# Mutating a helical minibinder against a DUF3077 protein

A single tyrosine stands out among the alanines of this binding site, offering a broad aromatic surface next to some very small side chains. The target is a DUF3077 domain-containing protein from Pseudomonadaceae, and the 63-residue minibinder meets it with two helices.

Target sequence: MPSGTTDSVPQALAAFNGLFTVRTDVTSGQLHDEAQLRQNAAVGMLHALSSASDLNTLENHLLLDCIMALRLLCSDAAALYAAACERSKAENLLQP

Starting binder: MSEKKEEIFELKLEIAKALETFFDILEEELKNGDFDVEIFEEEIEDEVKILDSMAEYLKSFNN

The predicted pose of the binder on its target:
């Protein structure tokens, strides 16, 4: 029974508690690039933390905020990478 | 070629998920008052070494 289905359903983004979808015109490459940007930022900040000589002078609540920011970047990156993989599969299926 | 691209994407996804888990664990340690700066610094240093190794592996796909 075909009824009322639109041309395509926007791809849900895995994180964000269902608040966002990926636009249908966004490519897997664009999703990958956005994911990589966030992952690289998190890795760069982790390297900075590894190089810090005075972490023990940083108040715990500030350190917690920093670590939470890094986790959120990685969570976003993972959601975007997953979306890129899913979109890549869809793109491959549409090639005649 | 598409198998290489897919493998690269999947590895990057797994790295992001591993980092997310790593930071989640660190957050719990800080929240629970189980903070020991020497252990914390060691955990970060170990994670950086793992990430550097994965970065080198990823470079092999571009050669």
């Amino acid at each position: 029974m075909p009824s009322g289905t639109t041309d395509s359903v926007p791809q849900a983004l895995a994180a964000f508690n269902g608040l966002f979808t990926v636009r249908t015109d966004v490519t897997s490459g664009q999703l990958h690039d956005e994911a990589q940007l966030r992952q690289n930022a998190a890795v760069g900040m982790l390297h900075a933390l590894s190089s810090a000589s005075d972490l023990n002078t940083l108040e715990n609540h500030l350190l917690l905020d920093c670590i939470m920011a890094l986790r959120l970047l990685c969570s976003d990156a993972a959601a975007l990478y997953a979306a890129a993989c899913e979109r890549s599969k869809a793109e491959n299926l549409l090639q005649p | 070629m598409s198998e290489k691209k897919e493998e690269i994407f999947e590895l990057k996804l797994e790295i992001a998920k591993a980092l997310e888990t790593f930071f989640d664990i660190l957050e719990e340690e800080l929240k629970n008052g189980d903070f020991d700066v020497e252990i914390f610094e060691e955990e970060i240093e170990d994670e950086v070494k793992i990430l550097d190794s994965m970065a080198e592996y990823l470079k092999s796909f571009n050669n």

All structures and effects here are computed rather than measured, with each outcome reflecting how a prediction rates the interface. Each candidate is compared with the parent sequence, the best design so far, and mutations are always in the binder.

## Candidate 1: L13K, D24S, E27R

L13 rests against target A78, Y81 and A82. D24 touches target R71, while E27 forms a salt bridge with it and contacts L64, I67 and M68. These mutations are expected to reduce affinity sharply.

K13 keeps its neighbors, but R27 retains only M68. Likely costs are the lost salt bridge and a charge placed on a nonpolar patch.

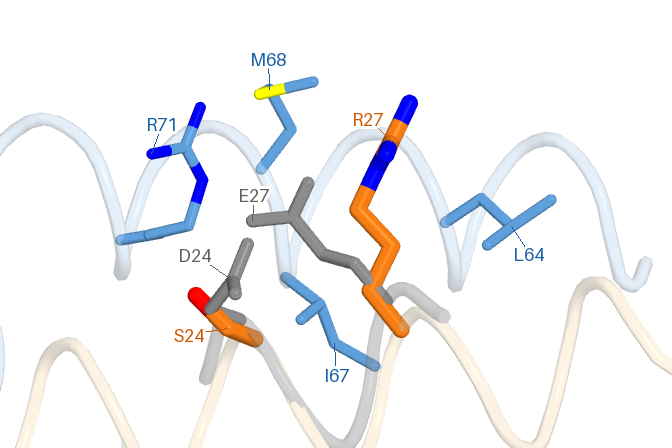
E27R and D24S near target L64, I67, M68 and R71, with old side chains gray, new ones orange and target residues blue. Each close-up shows one of several predicted models, with close polar atoms joined by dashes; the text follows the consensus of the predictions, so the two can differ.

## Candidate 2: K5R, E41Q, E45K

K5, E41 and E45 only graze target S28, L55 and S50, respectively. The combination is expected to enhance affinity and becomes the parent sequence.

R5 hydrogen-bonds to S28, K45 leans on S50, and Q41 bonds to the target backbone at L49, S50 and A52. Glutamine can donate hydrogen bonds where glutamate cannot, which may contribute.

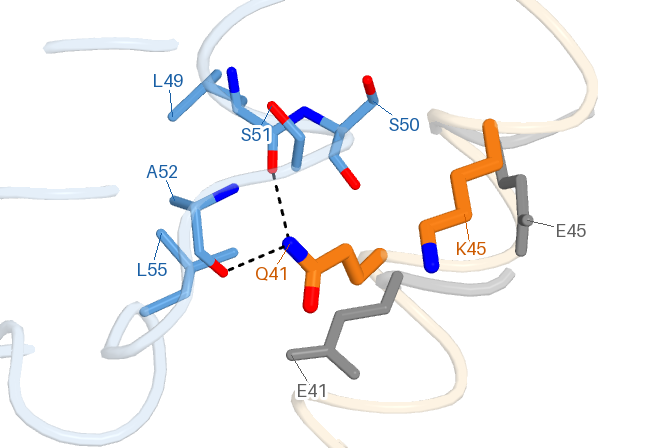
E41Q and E45K beside target L49, S50, A52 and L55.

## Candidate 3: R5H, F23W, K45E

R5 bonds to target S28, K45 touches S50, and F23 nestles among target L46, I67, L70, R71 and C74. A large reduction in affinity is expected.

The binder cannot be placed reliably, so crowding by tryptophan is only a guess.

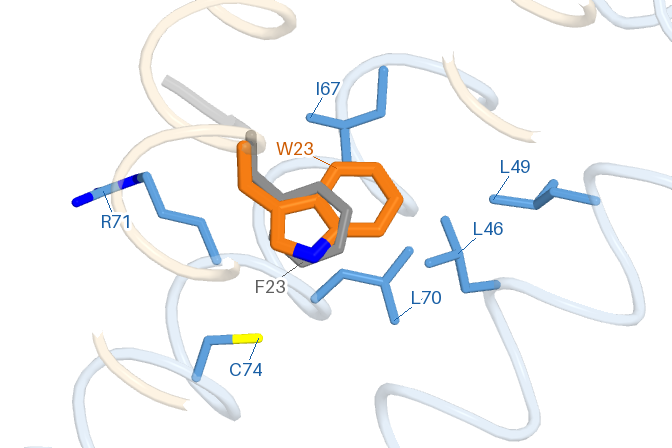
F23W with target L46, I67, L70, R71 and C74.

## Candidate 4: A16M, E20L, F40L

A16 faces target A77, A78 and Y81, E20 hydrogen-bonds to target S75, and F40 contacts target L55, L63 and I67. Together the mutations are expected to enhance affinity, and all three join the parent sequence.

M16 additionally reaches target Q39 and C74, and L20 lies along R71, C74 and S75, while L40 makes little contact. Binder D24 gains a salt bridge to R71. Better nonpolar coverage around C74 is a plausible explanation.

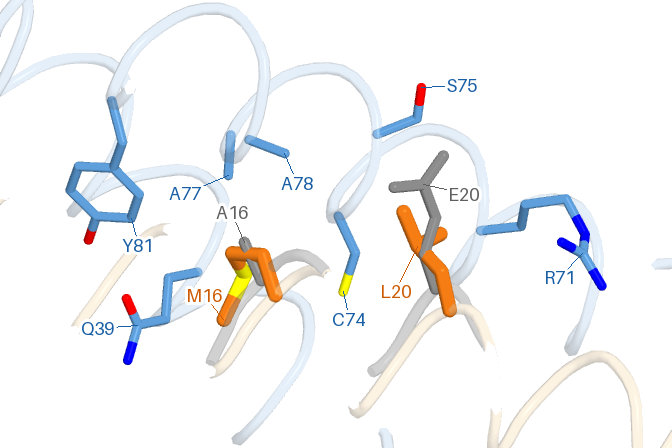
A16M and E20L against target Q39, R71, C74, S75 and Y81.

## Candidate 5: E6W, F9H, M16W

E6 hydrogen-bonds to target S88, N92 and the K89 backbone. F9 contacts target H32, A84 and C85, and M16 lies between target Q39 and Y81. This set is expected to reduce affinity greatly.

No dependable binding arrangement emerges. Two tryptophans may be too bulky, but there are no contacts to check.

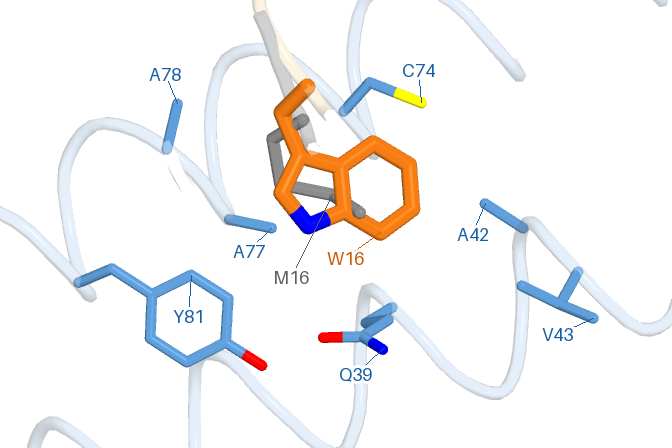
M16W among target Q39, C74, A78 and Y81.

## Candidate 6: F9I, F35I, I44M

F9 sits by target H32, A84 and C85, loop residue F35 by target N60, and I44 by target L46 and S50. Affinity is expected to hold steady, so the parent sequence stays.

I9 trades H32 for target Y81, M44 adds target L49, and I35 has no lasting contact. These positions seem to accept other hydrophobic shapes.

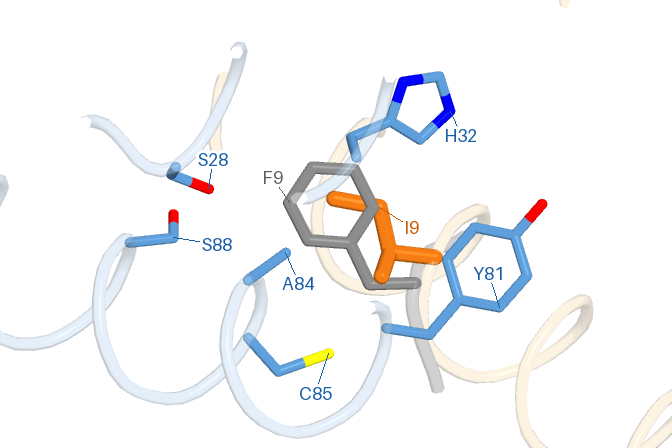
F9I near target H32, Y81, A84 and C85.

## Candidate 7: S2T, L20V, D24Y

S2 hydrogen-bonds to target N92, L20 covers target R71, C74 and S75, and D24 pairs with R71. Little change in affinity is expected, and nothing is carried forward.

T2 still touches N92, V20 keeps leucine's partners, and Y24 lies against R71 with a hydrogen bond, perhaps compensating for the lost salt bridge.

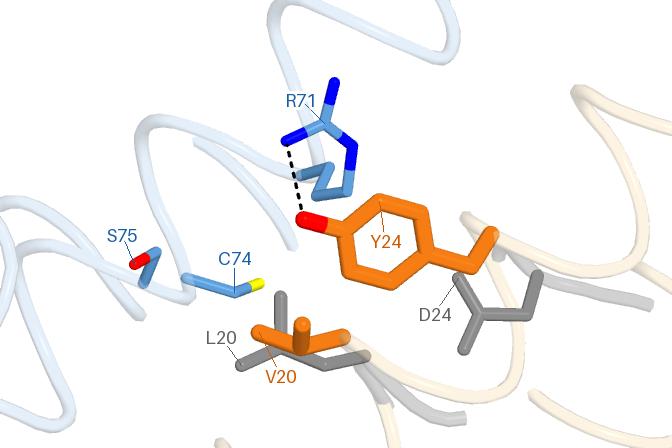
L20V and D24Y beside target R71, C74 and S75.

## Candidate 8: S2L, L13M, F35T

S2 bonds to target N92, L13 meets target A78 and A82, and F35 touches target N60. The mutations are expected to leave affinity about the same and are not kept.

M13 covers both alanines, while L2 and T35 largely disengage, suggesting those two outlying contacts are dispensable.

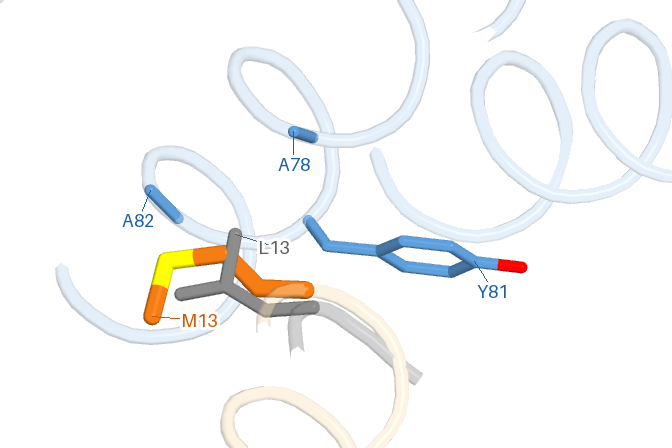
L13M with target A78, Y81 and A82.

## Candidate 9: M16L, F23E, D52Q

M16 adjoins target Y81, F23 fills the patch around target L46 and I67, and D52 hydrogen-bonds to target H47. Expected affinity falls steeply.

L16 preserves methionine's contacts, but E23 loses L46 and I67, and Q52 scarcely reaches H47. A carboxylate in that greasy patch is probably costly, and the missing hydrogen bond may add to it.

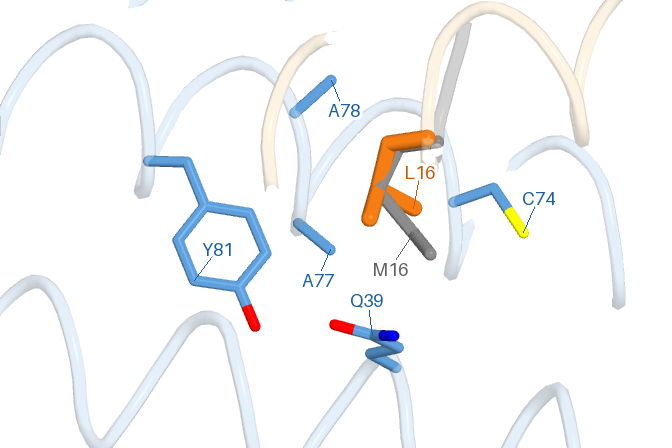
M16L among target Q39, C74, A77, A78 and Y81.

## Candidate 10: S2D, F23V, L40F

S2 bonds to target N92, F23 spans target L46, I67, L70, R71 and C74, and L40 brushes target L55. No appreciable affinity change is expected, and the parent sequence stands.

D2 loses the bond, V23 keeps only R71, and F40 settles against L55. Binder L19 and F35 pick up target L46 and L63, respectively, which may offset the missing ring.

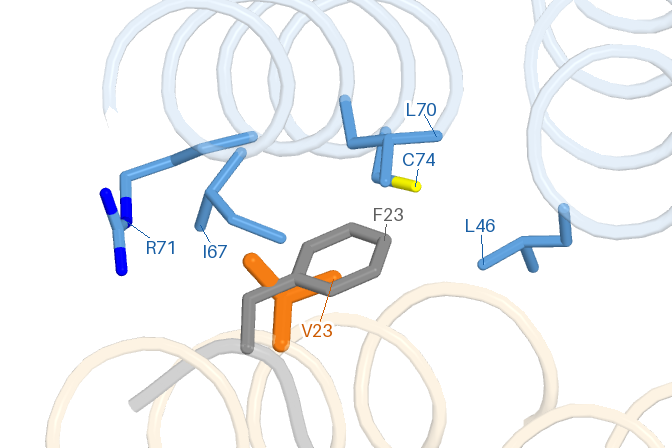
F23V facing target L46, I67, L70, R71 and C74.

## Candidate 11: F9Y, L13V, D52F

F9 contacts target H32, A84 and C85, L13 covers target A78 and A82, and D52 bonds to target H47. This trio is expected to reduce affinity.

Y9 keeps the same partners, V13 exchanges A78 for target Y81, and F52 touches H47 without a hydrogen bond. Binder K12 also loses its bond to target Q36, so weaker polar anchoring may be responsible.

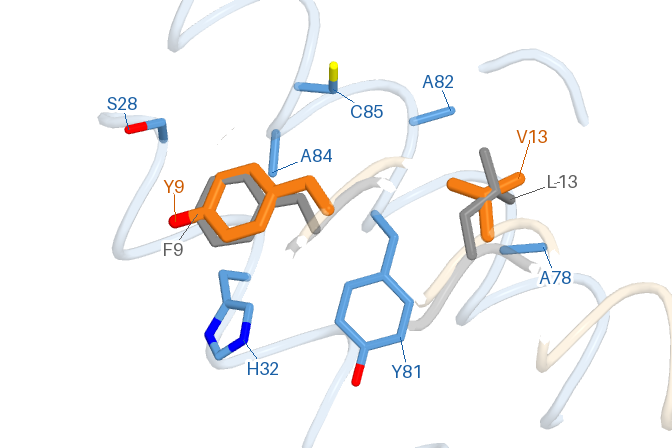
F9Y and L13V near target H32, A78, Y81, A82 and C85.

## Candidate 12: E6I, M16A, F35V

E6 bonds to target S88, K89 and N92, M16 reaches from target Q39 to Y81, and F35 meets target N60. Expected affinity is essentially unchanged, so the parent sequence is retained.

I6 rests on S88 and K89, A16 touches only target A78, and V35 skims N60. Binder K12 regains a backbone hydrogen bond with Q39 and L13 returns to Y81, possibly compensating. Methionine alone therefore cannot be credited for candidate 4.

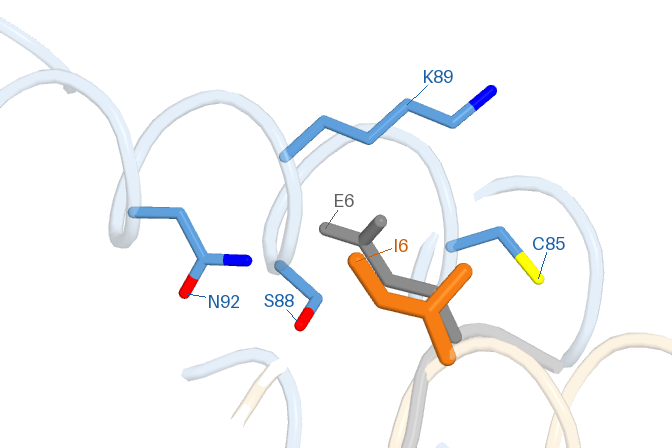
E6I beside target C85, S88, K89 and N92.

## Candidate 13: F9K, K12V, K45N

F9 lies against target H32, A84 and C85, K12 hydrogen-bonds to target H32 and Q36, and K45 grazes target S50. The changes are expected to reduce affinity severely.

The binder's placement becomes uncertain. Adding charge at position 9 while removing K12's hydrogen bonds could plausibly unseat this end.

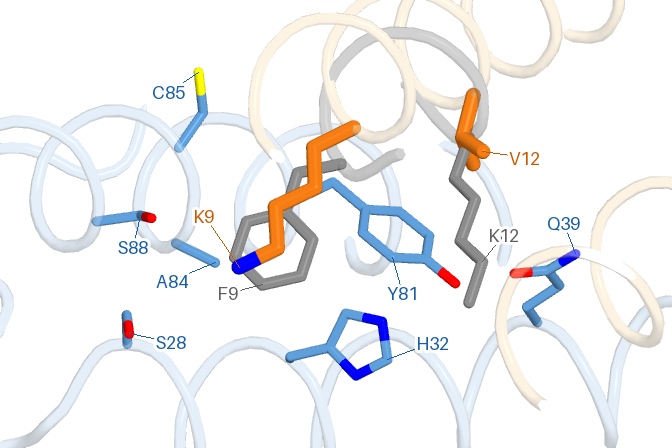
F9K and K12V with target H32, Q39, Y81 and C85.

## Candidate 14: L30E, K45A, D52N

L30 tucks against target L63, L64 and I67, K45 brushes target S50, and D52 bonds to target H47. Reduced affinity is expected.

E30 retains only L64, A45 remains marginal, and N52 lets go of H47. Either the lost hydrophobic packing or the lost hydrogen bond could account for it.

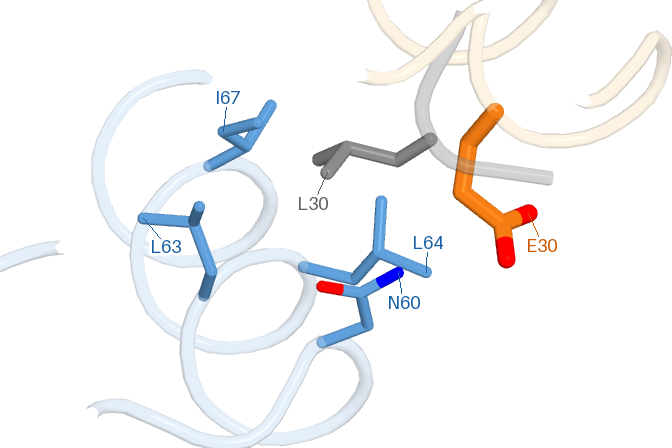
L30E near target N60, L63, L64 and I67.

## Candidate 15: K12Q, M16Y, L26Y

K12 bonds to target H32 and Q36, M16 sits beside target Q39 and Y81, and L26 touches target I67. This combination is expected to reduce affinity by a wide margin.

Q12 keeps only Y81 and Y26 loses steady contact. Although Y16 gains a hydrogen bond to Q39, that apparently cannot cover the losses, and its bulk may itself be unfavorable.

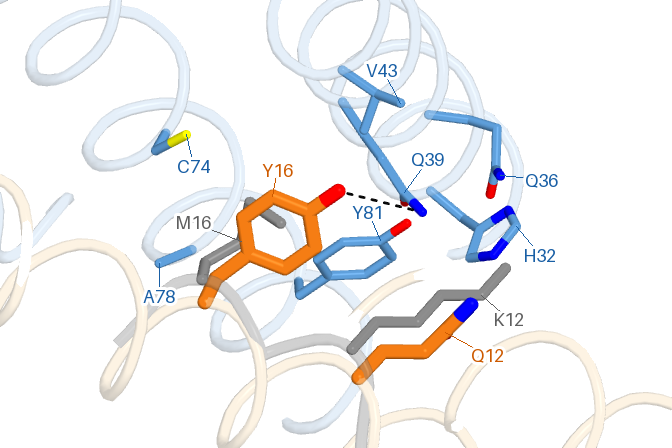
M16Y and K12Q among target H32, Q36, Q39 and Y81.

## Candidate 16: L30Y, K45R, L51F

L30 contacts target L63, L64 and I67, whereas K45 only skims target S50, and L51 target V43 and L46. The mutations are expected to reduce affinity.

R45 bonds to the S50 backbone and F51 engages target Q39 and V43, but Y30 keeps only L64. Glutamate lost the same partners, suggesting that leucine fits this spot better.

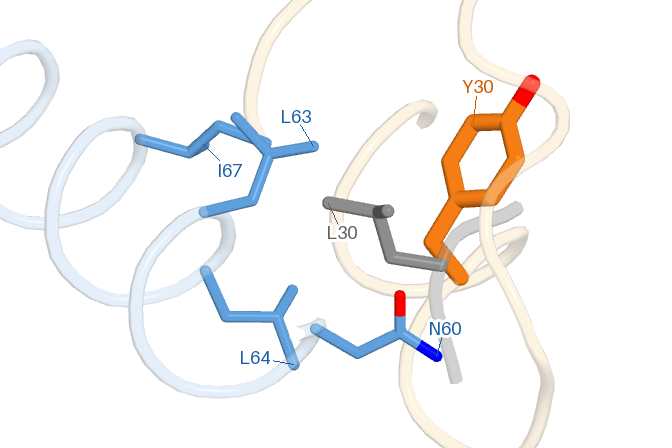
L30Y beside target N60, L63, L64 and I67.

## What this target wants

The best design is candidate 4, carrying K5R, A16M, E20L, F40L, E41Q and E45K. Its interface is confidently predicted, and its expected affinity is higher than that of the starting binder.

Final sequence: MSEKREEIFELKLEIMKALLTFFDILEEELKNGDFDVEILQEEIKDEVKILDSMAEYLKSFNN

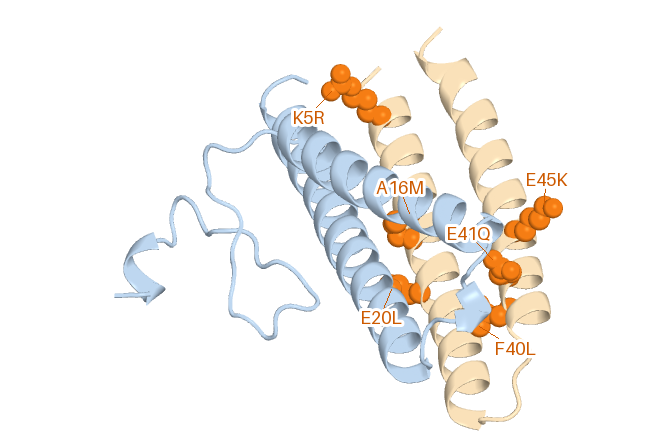
The final complex, with the target pale blue, the binder pale orange and side chains that differ from the start as orange spheres.

Because mutations came in threes, preferences at single positions are inferences. The predictions favor a nonpolar face on the binder's first helix: phenylalanine or isoleucine at 9, leucine or methionine at 13, leucine or valine at 20, and leucine at 30. M16 and F23 make broad contacts, although alanine and valine, respectively, are tolerated in the combinations tried.

Around that face, they favor polar anchors: K12 for target H32 and Q36, E27 for target R71, Q41 for the target backbone near L49, and D52 for target H47. Binder positions 2 and 35 look permissive. The predictions argue against removing those anchors, placing charge at 9, 13, 23 or 30, or introducing large aromatics at 16, tryptophan at 23, or tyrosine at 26 or 30.